Side-chain edits to a minibinder against a Mesorhizobium tetratricopeptide repeat protein

The binder covers a surface near the C-terminal end of a tetratricopeptide repeat protein from an unclassified Mesorhizobium, where neighboring helices expose hydrophobic side chains alongside a histidine and acidic residues. The target sequence may represent a single domain of that protein. All structures and binding outcomes described here are computed predictions, and none is a measurement.

Target sequence: NRGIAWSAKHEYDLAIADDDQAIDLDPENAKAYYNRALAWANKGDNDRAIADYNQAISLDPKYSDSYSGRGLMWARKQELDRAIADYDQAIGLNANHAIAYHNRGLAWFGKGEPDRAIADLDRSIVLDPKDA

Starting binder, 71 residues: SEEERETFRINKKILREALEVYTAARRKLEKSGDAGSEEGQERIRYLKKRILRLLKRLYEMNDFERLRAFQ

The predicted pose of the binder on its target:
Amino acid sequence: NRGIAWSAKHEYDLAIADDDQAIDLDPENAKAYYNRALAWANKGDNDRAIADYNQAISLDPKYSDSYSGRGLMWARKQELDRAIADYDQAIGLNANHAIAYHNRGLAWFGKGEPDRAIADLDRSIVLDPKDA
Amino acid sequence: SEEERETFRINKKILREALEVYTAARRKLEKSGDAGSEEGQERIRYLKKRILRLLKRLYEMNDFERLRAFQ
Repeated sequence: NRGIAWSAKHEYDLAIADDDQAIDLDPENAKAYYNRALAWANKGDNDRAIADYNQAISLDPKYSDSYSGRGLMWARKQELDRAIADYDQAIGLNANHAIAYHNRGLAWFGKGEPDRAIADLDRSIVLDPKDA
Repeated sequence: SEEERETFRINKKILREALEVYTAARRKLEKSGDAGSEEGQERIRYLKKRILRLLKRLYEMNDFERLRAFQ
């Protein structure tokens, strides 16, 4: 299992290096910042992930997945109001964003708002049909 | 593929997280004063139905993993 954990971290490091190169070649490549944010998030570096999501959002403010990803980072930091605001934005940009509904539901539950949590979880489950 | 396996793991995690929330909400409602009302009982029945559906989906996913492990 140590070897499996090391292999996963190495793969994220390789992804970050690839994204670094893409950014060097085109500093306005929003997708590269988004991909690097994912890699930082998977490594557990929430602050670096947030910084890259911020850049991705600045370059492509209509890409719903960047808001959903940043929201998850805020939720990991226990900043639930900020997380919900980002999930709201992701859902506003994509009303069928199942993961954003799911994660907003978890955030509402964490805030002691179980009715809101259930509503969001119900919506998420309907929107991801094979997972039905 | 590795992408398909990762998607399967993520979906399973999502369902388990939802199951935990539904179960916690049901238990809290059952212990509350609202449990004595018709509305409270209807909400409890709804949550039990959602929990059973999620358990069935998770059972099917575990059965699928078991079959793949033997193929």

In the starting model, the binder's first helix lies against His102, Leu106, Phe109, Ile118, Leu121 and Ile125 of the target. Its second helix adds hydrophobic contacts and forms salt bridges to the target's Asp115 and Asp122. Edited positions always belong to the binder, and residues numbered 99 or higher belong to the target. Each trial is made on, and compared with, the best design so far, called the incumbent.

In trial 1, under Arg53 to Tyr, predicted affinity for the target goes up. Arg53, on the second helix, has no persistent contact, whereas the tyrosine rests against the target's Ile125. The binder's Leu15 also reaches Ile125, while Arg57 loses its contact with Asp131. An aromatic ring probably covers the exposed isoleucine better than a flexible, charged chain does. Tyr53 is carried forward.

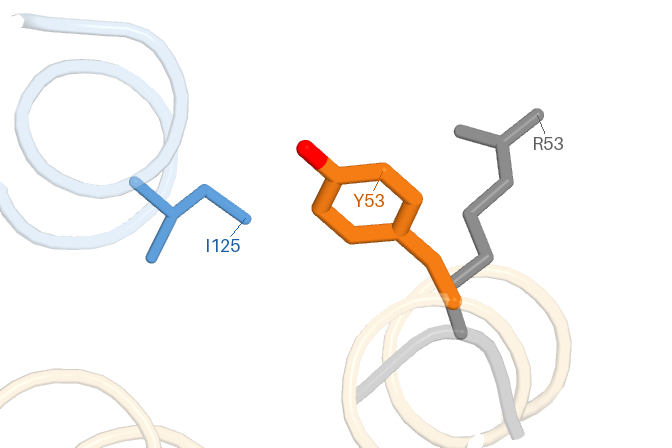
Arg53 to Tyr beside the target's Ile125, with the old side chain in gray, the new one in orange and target residues in blue. Only one of the repeated predictions is pictured each time, with dashes for its possible hydrogen bonds; the text counts only contacts that most of the models share.

In trial 2, the Leu47 to Phe variant is predicted to bind far worse than the incumbent. Both side chains reach from the second helix to the target's Ile118, but with phenylalanine, packing is lost between Ala18 and Leu121, Tyr22 and Ile125, and Tyr46 and Asp122. The larger ring may prop the binder away from the surface. Leu47 stays.

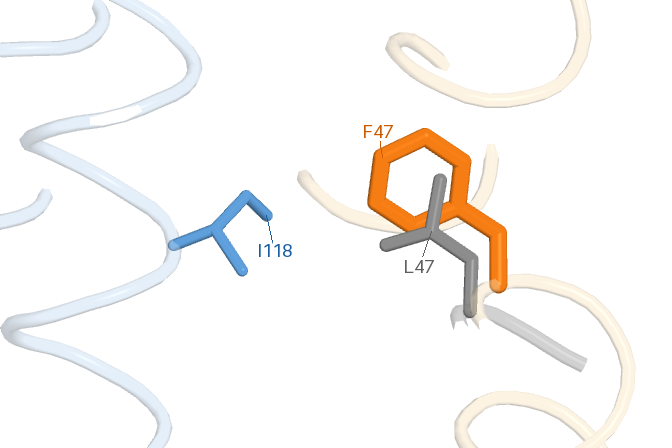
Leu47 to Phe, with the target's Ile118.

Trial 3 enters Val21 to Trp, and the predicted effect is strongly unfavorable for binding. Val21 sits on the first helix against the target's Phe109 and Leu121. The tryptophan holds no stable contact, and the binder adopts a different pose. The likely cause is that a space suited to valine cannot accept an indole ring, and the edit is discarded.

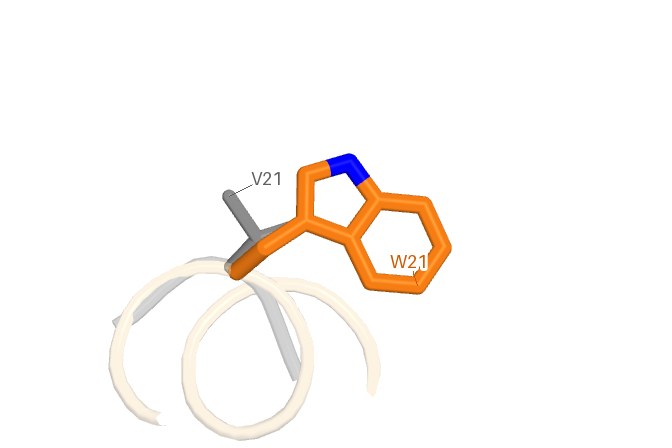
Val21 to Trp, with the old binder laid onto the new pose and no target residue near enough to draw.

Introduced into the incumbent in trial 4, Tyr22 to Met produces a large loss in predicted binding. Tyr22, on the first helix, lies across the target's Ile118, Leu121 and Ile125 and hydrogen bonds to both the side chain and the backbone of Asp122. With methionine, no reliable placement of the binder emerges. Methionine is hydrophobic but lacks the ring and the hydroxyl, so either or both may be needed. Tyr22 is retained.

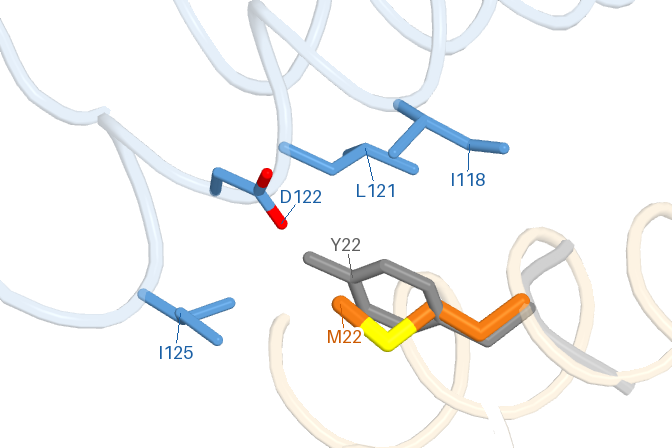
Tyr22 to Met laid onto the earlier design's pose, with the target's Ile118, Leu121, Asp122 and Ile125.

In trial 5, Asn11 to Val is favorable for modelled binding. Position 11, early in the first helix, touches Pro129 in a target loop both before and after the edit, and the neighboring Ile10 now meets the target's Ile99. A proline ring offers a nonpolar face and no backbone hydrogen bond donor, which plausibly makes valine a better partner than an amide. Val11 joins Tyr53 in the incumbent.

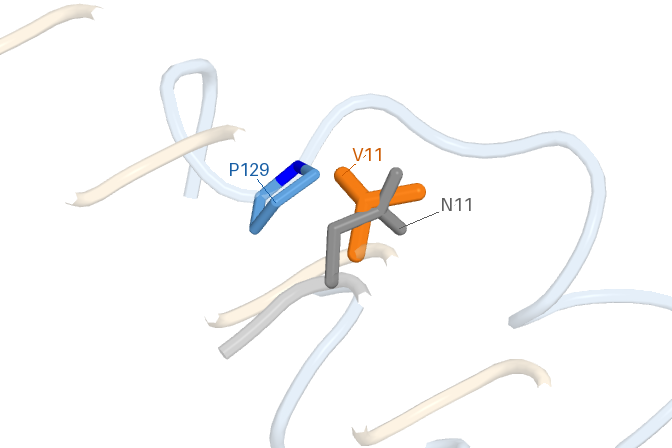
Asn11 to Val, with the target's Pro129.

In trial 6, under Ile14 to Arg together with Arg50 to Lys, predicted affinity drops sharply. In the incumbent, Ile14 on the first helix lies against the target's His102, and Arg50 on the second only grazes Asp122 and Ile125. The variant settles in another pose, where neither new side chain keeps a contact. This trial cannot apportion the loss between the edits, and neither is kept.

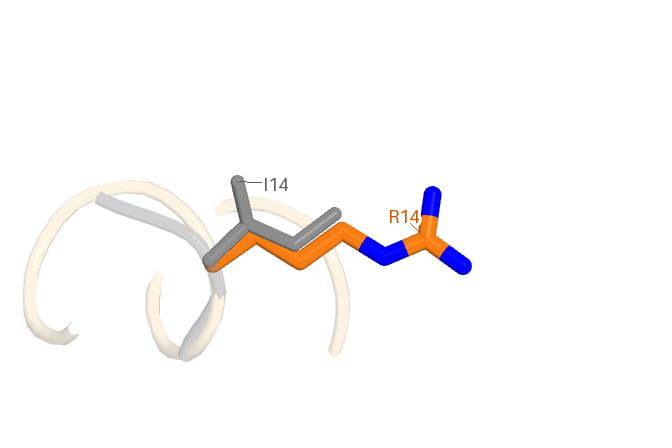
Ile14 to Arg, with the old binder laid onto the new pose and no target residue within drawing range.

In trial 7, the variant combining Leu47 to Lys and Leu54 to Phe performs far worse than the incumbent in the prediction. These second-helix leucines cover the target's Ile118 and Ile125, respectively, and the variant cannot be placed with confidence. A charge against Ile118 or extra bulk against Ile125 could each be responsible. Both leucines remain.

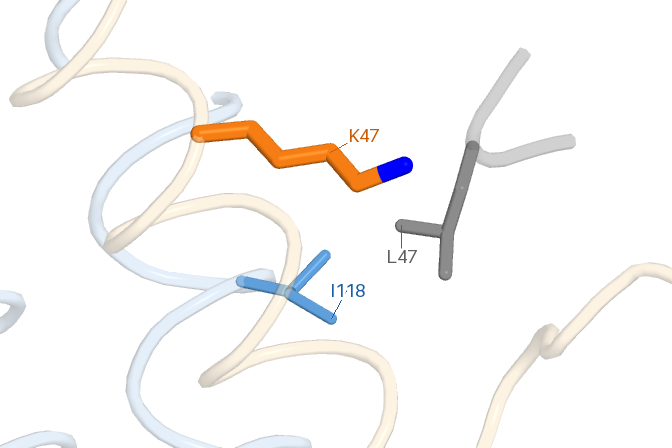
Leu47 to Lys laid onto the earlier design's pose, with the target's Ile118.

Trial 8 enters Ile14 to Arg alone, with a strongly unfavorable effect on computed binding. The arginine still touches the target's His102 and also reaches Ile99, but Ile10 leaves Ile99, Val11 leaves Pro129 and Leu15 leaves Ile125. The long, charged side chain appears to unseat this stretch of the first helix, and it is rejected. It is enough by itself to cause a loss like that in trial 6, which leaves the effect of Lys50 unknown.

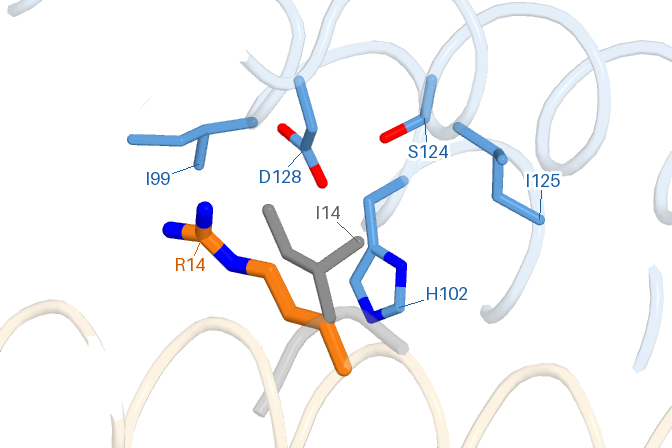
Ile14 to Arg, with the target's Ile99, His102, Ser124, Ile125 and Asp128.

Introduced in trial 9, Ala18 to Ser produces no net change in predicted binding. Serine occupies the same first-helix site against the target's Leu121, and farther along the helix Thr7 picks up contacts with Pro129 and Lys130. The site seems to tolerate a small hydroxyl without profiting from it. The incumbent keeps Ala18.

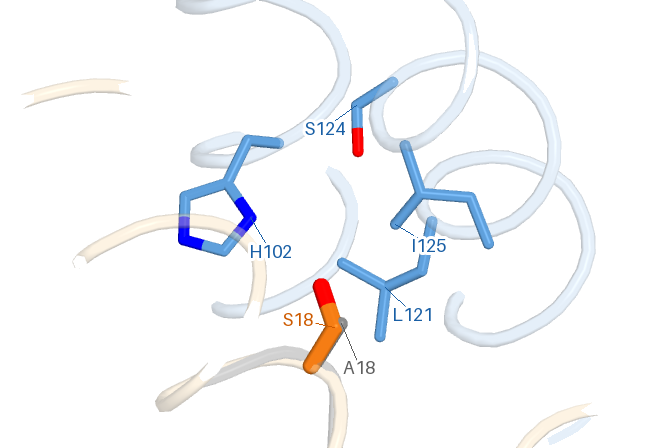
Ala18 to Ser, with the target's His102, Leu121, Ser124 and Ile125.

In trial 10, Val11 to Leu has essentially no effect on modelled binding. Leucine meets the target's Pro129 as valine does, and Thr7 gains a contact with Lys130. Together with trial 5, this suggests that nonpolar character matters more here than exact shape. Val11 stays.

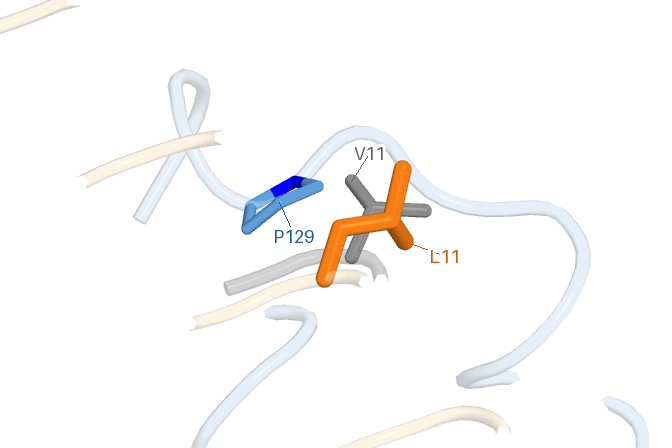
Val11 to Leu, with the target's Pro129.

In trial 11, under Arg43 to Ile, predicted affinity goes down. Arg43, on the second helix, forms a salt bridge with the target's Asp115. Isoleucine cannot pair with a carboxylate and finds no lasting contact, and the pose changes. The charge pair probably helps to fix the binder's position, and Arg43 is retained.

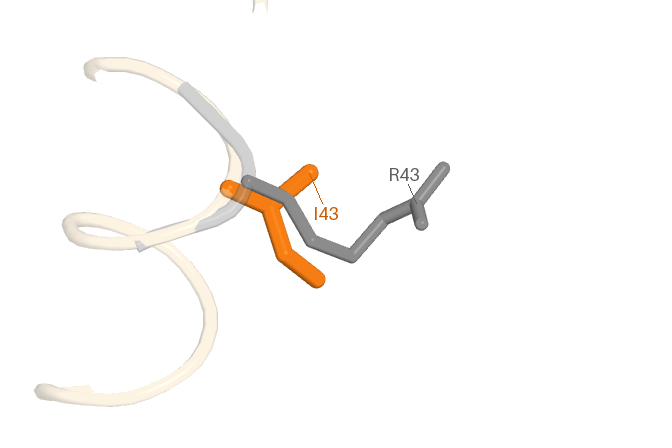
Arg43 to Ile, with the old binder laid onto the new pose and no target residue close enough to show.

In trial 12, the Ile14 to Val variant is expected to bind less well than the incumbent. Valine keeps the contact with the target's His102, and Arg50 gains one with Ile125, but Ile10 loses Ile99 while Leu15 and Tyr22 both lose Ile125. Since the shorter valine and the longer, charged arginine both disturb nearby packing, the site appears to need isoleucine's combination of size and hydrophobicity. Ile14 remains.

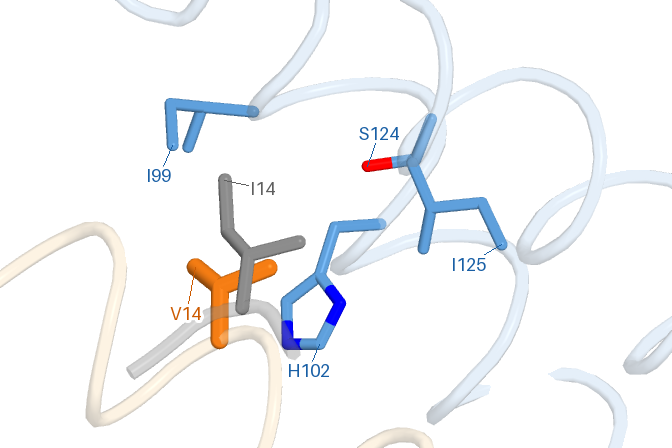
Ile14 to Val, with the target's Ile99, His102, Ser124 and Ile125.

Trial 13 enters Ala18 to Ser with Ala25 to Ile, and the predicted effect is favorable for binding. Ala25, on the first helix, only brushes the target's Ile118, whereas isoleucine fits against Phe109, Pro114 and Ile118. Ser18 stays on Leu121 and now hydrogen bonds to His102. Ile14 extends to Ser124 and Ile125, while Glu17 loses its contact with Leu106.

Because Ser18 alone is neutral on the same incumbent in trial 9, the gain most likely comes from Ile25 filling a hydrophobic space that alanine leaves open. The serine may still contribute in this setting, as Ile25 is not tested without it. Both edits are carried forward.

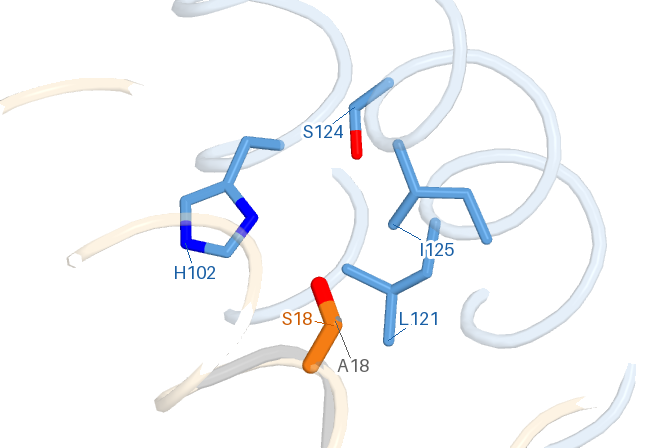
Ala18 to Ser in the paired variant, with the target's His102, Leu121, Ser124 and Ile125.

Introduced together in trial 14, Val21 to Ser and Arg43 to Lys produce a large loss in predicted binding. The incumbent holds Val21 against the target's Phe109 and Leu121 and pairs Arg43 with Asp115, but the variant yields no dependable pose. Serine gives up hydrophobic surface, and lysine keeps the charge with less reach and a different hydrogen bonding geometry. Their effects cannot be separated, and both are dropped.

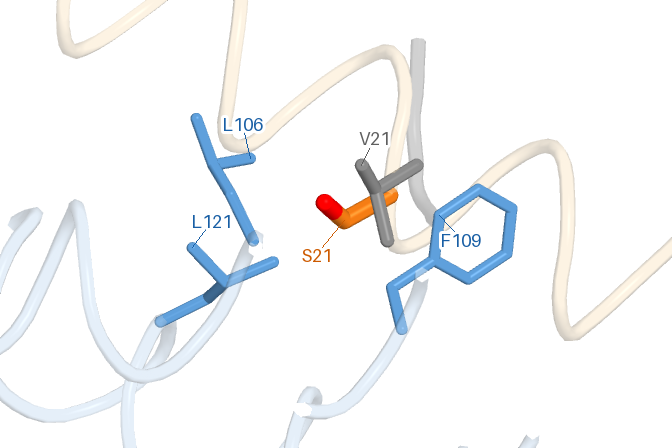
Val21 to Ser laid onto the earlier design's pose, with the target's Leu106, Phe109 and Leu121.

In trial 15, Thr7 to His is neutral for modelled binding. Thr7, near the start of the first helix, touches the target's Lys130. Histidine preserves that contact, adds Pro129 and hydrogen bonds to Asp128, while Ile14 loses Ile125. The new contacts may be too exposed to solvent to add much, or may be offset by the lost packing. Thr7 stays.

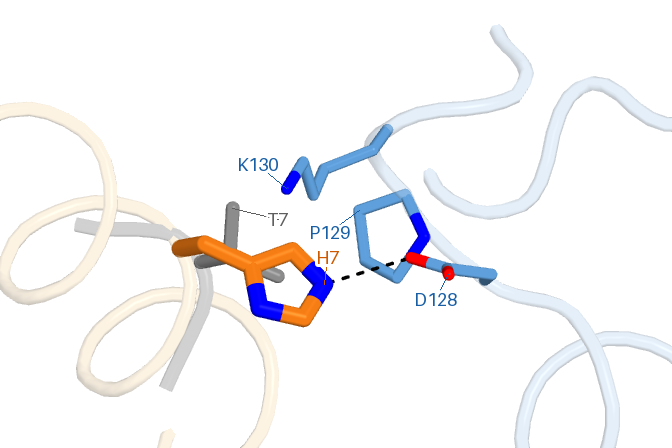
Thr7 to His, with the target's Asp128, Pro129 and Lys130.

In trial 16, under Leu52 to Ala, predicted affinity holds steady. Neither side chain at this second-helix position makes a sustained contact with the target, which is consistent with a site outside the interface. The incumbent is unchanged.

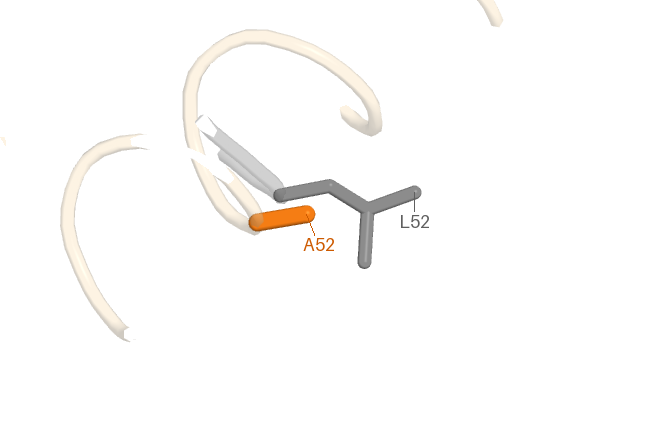
Leu52 to Ala, with no target residue near enough to draw.

The best design overall is the incumbent from trial 13, carrying Asn11 to Val, Ala18 to Ser, Ala25 to Ile and Arg53 to Tyr. It is predicted to bind far better than the starting design, and its interface is modelled with confidence.

Final binder: SEEERETFRIVKKILRESLEVYTAIRRKLEKSGDAGSEEGQERIRYLKKRILYLLKRLYEMNDFERLRAFQ

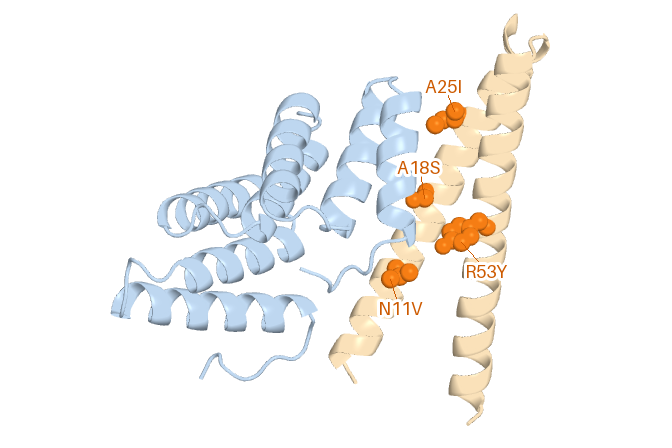
The whole final complex, with the target in pale blue, the binder in pale orange and the side chains that differ from the start as orange spheres.

Against this target, the predictions favor a closely fitted hydrophobic core along the binder's first helix. It consists of isoleucine at 14 against His102 and Ile125, a small residue at 18 and valine at 21 over Leu121, and isoleucine at 25 against Phe109, Pro114 and Ile118. Tyrosine at 22 combines hydrophobic packing with hydrogen bonds to Asp122, and valine or leucine at 11 suits Pro129. On the second helix, they favor leucine at 47 on Ile118, tyrosine at 53 on Ile125 and arginine at 43 opposite Asp115. Tyr46 and Arg50 at Asp122 and Leu54 at Ile125 support the modelled interface, although none is tested alone.

The predictions disfavor large aromatic residues at 21 and 47, a charged or shortened side chain at 14, replacing Tyr22 with methionine and removing the Arg43 salt bridge. Added contacts at the peripheral position 7 bring no predicted benefit. The favored changes put nonpolar side chains on hydrophobic target surface that is still poorly covered, without crowding the sites that already fit.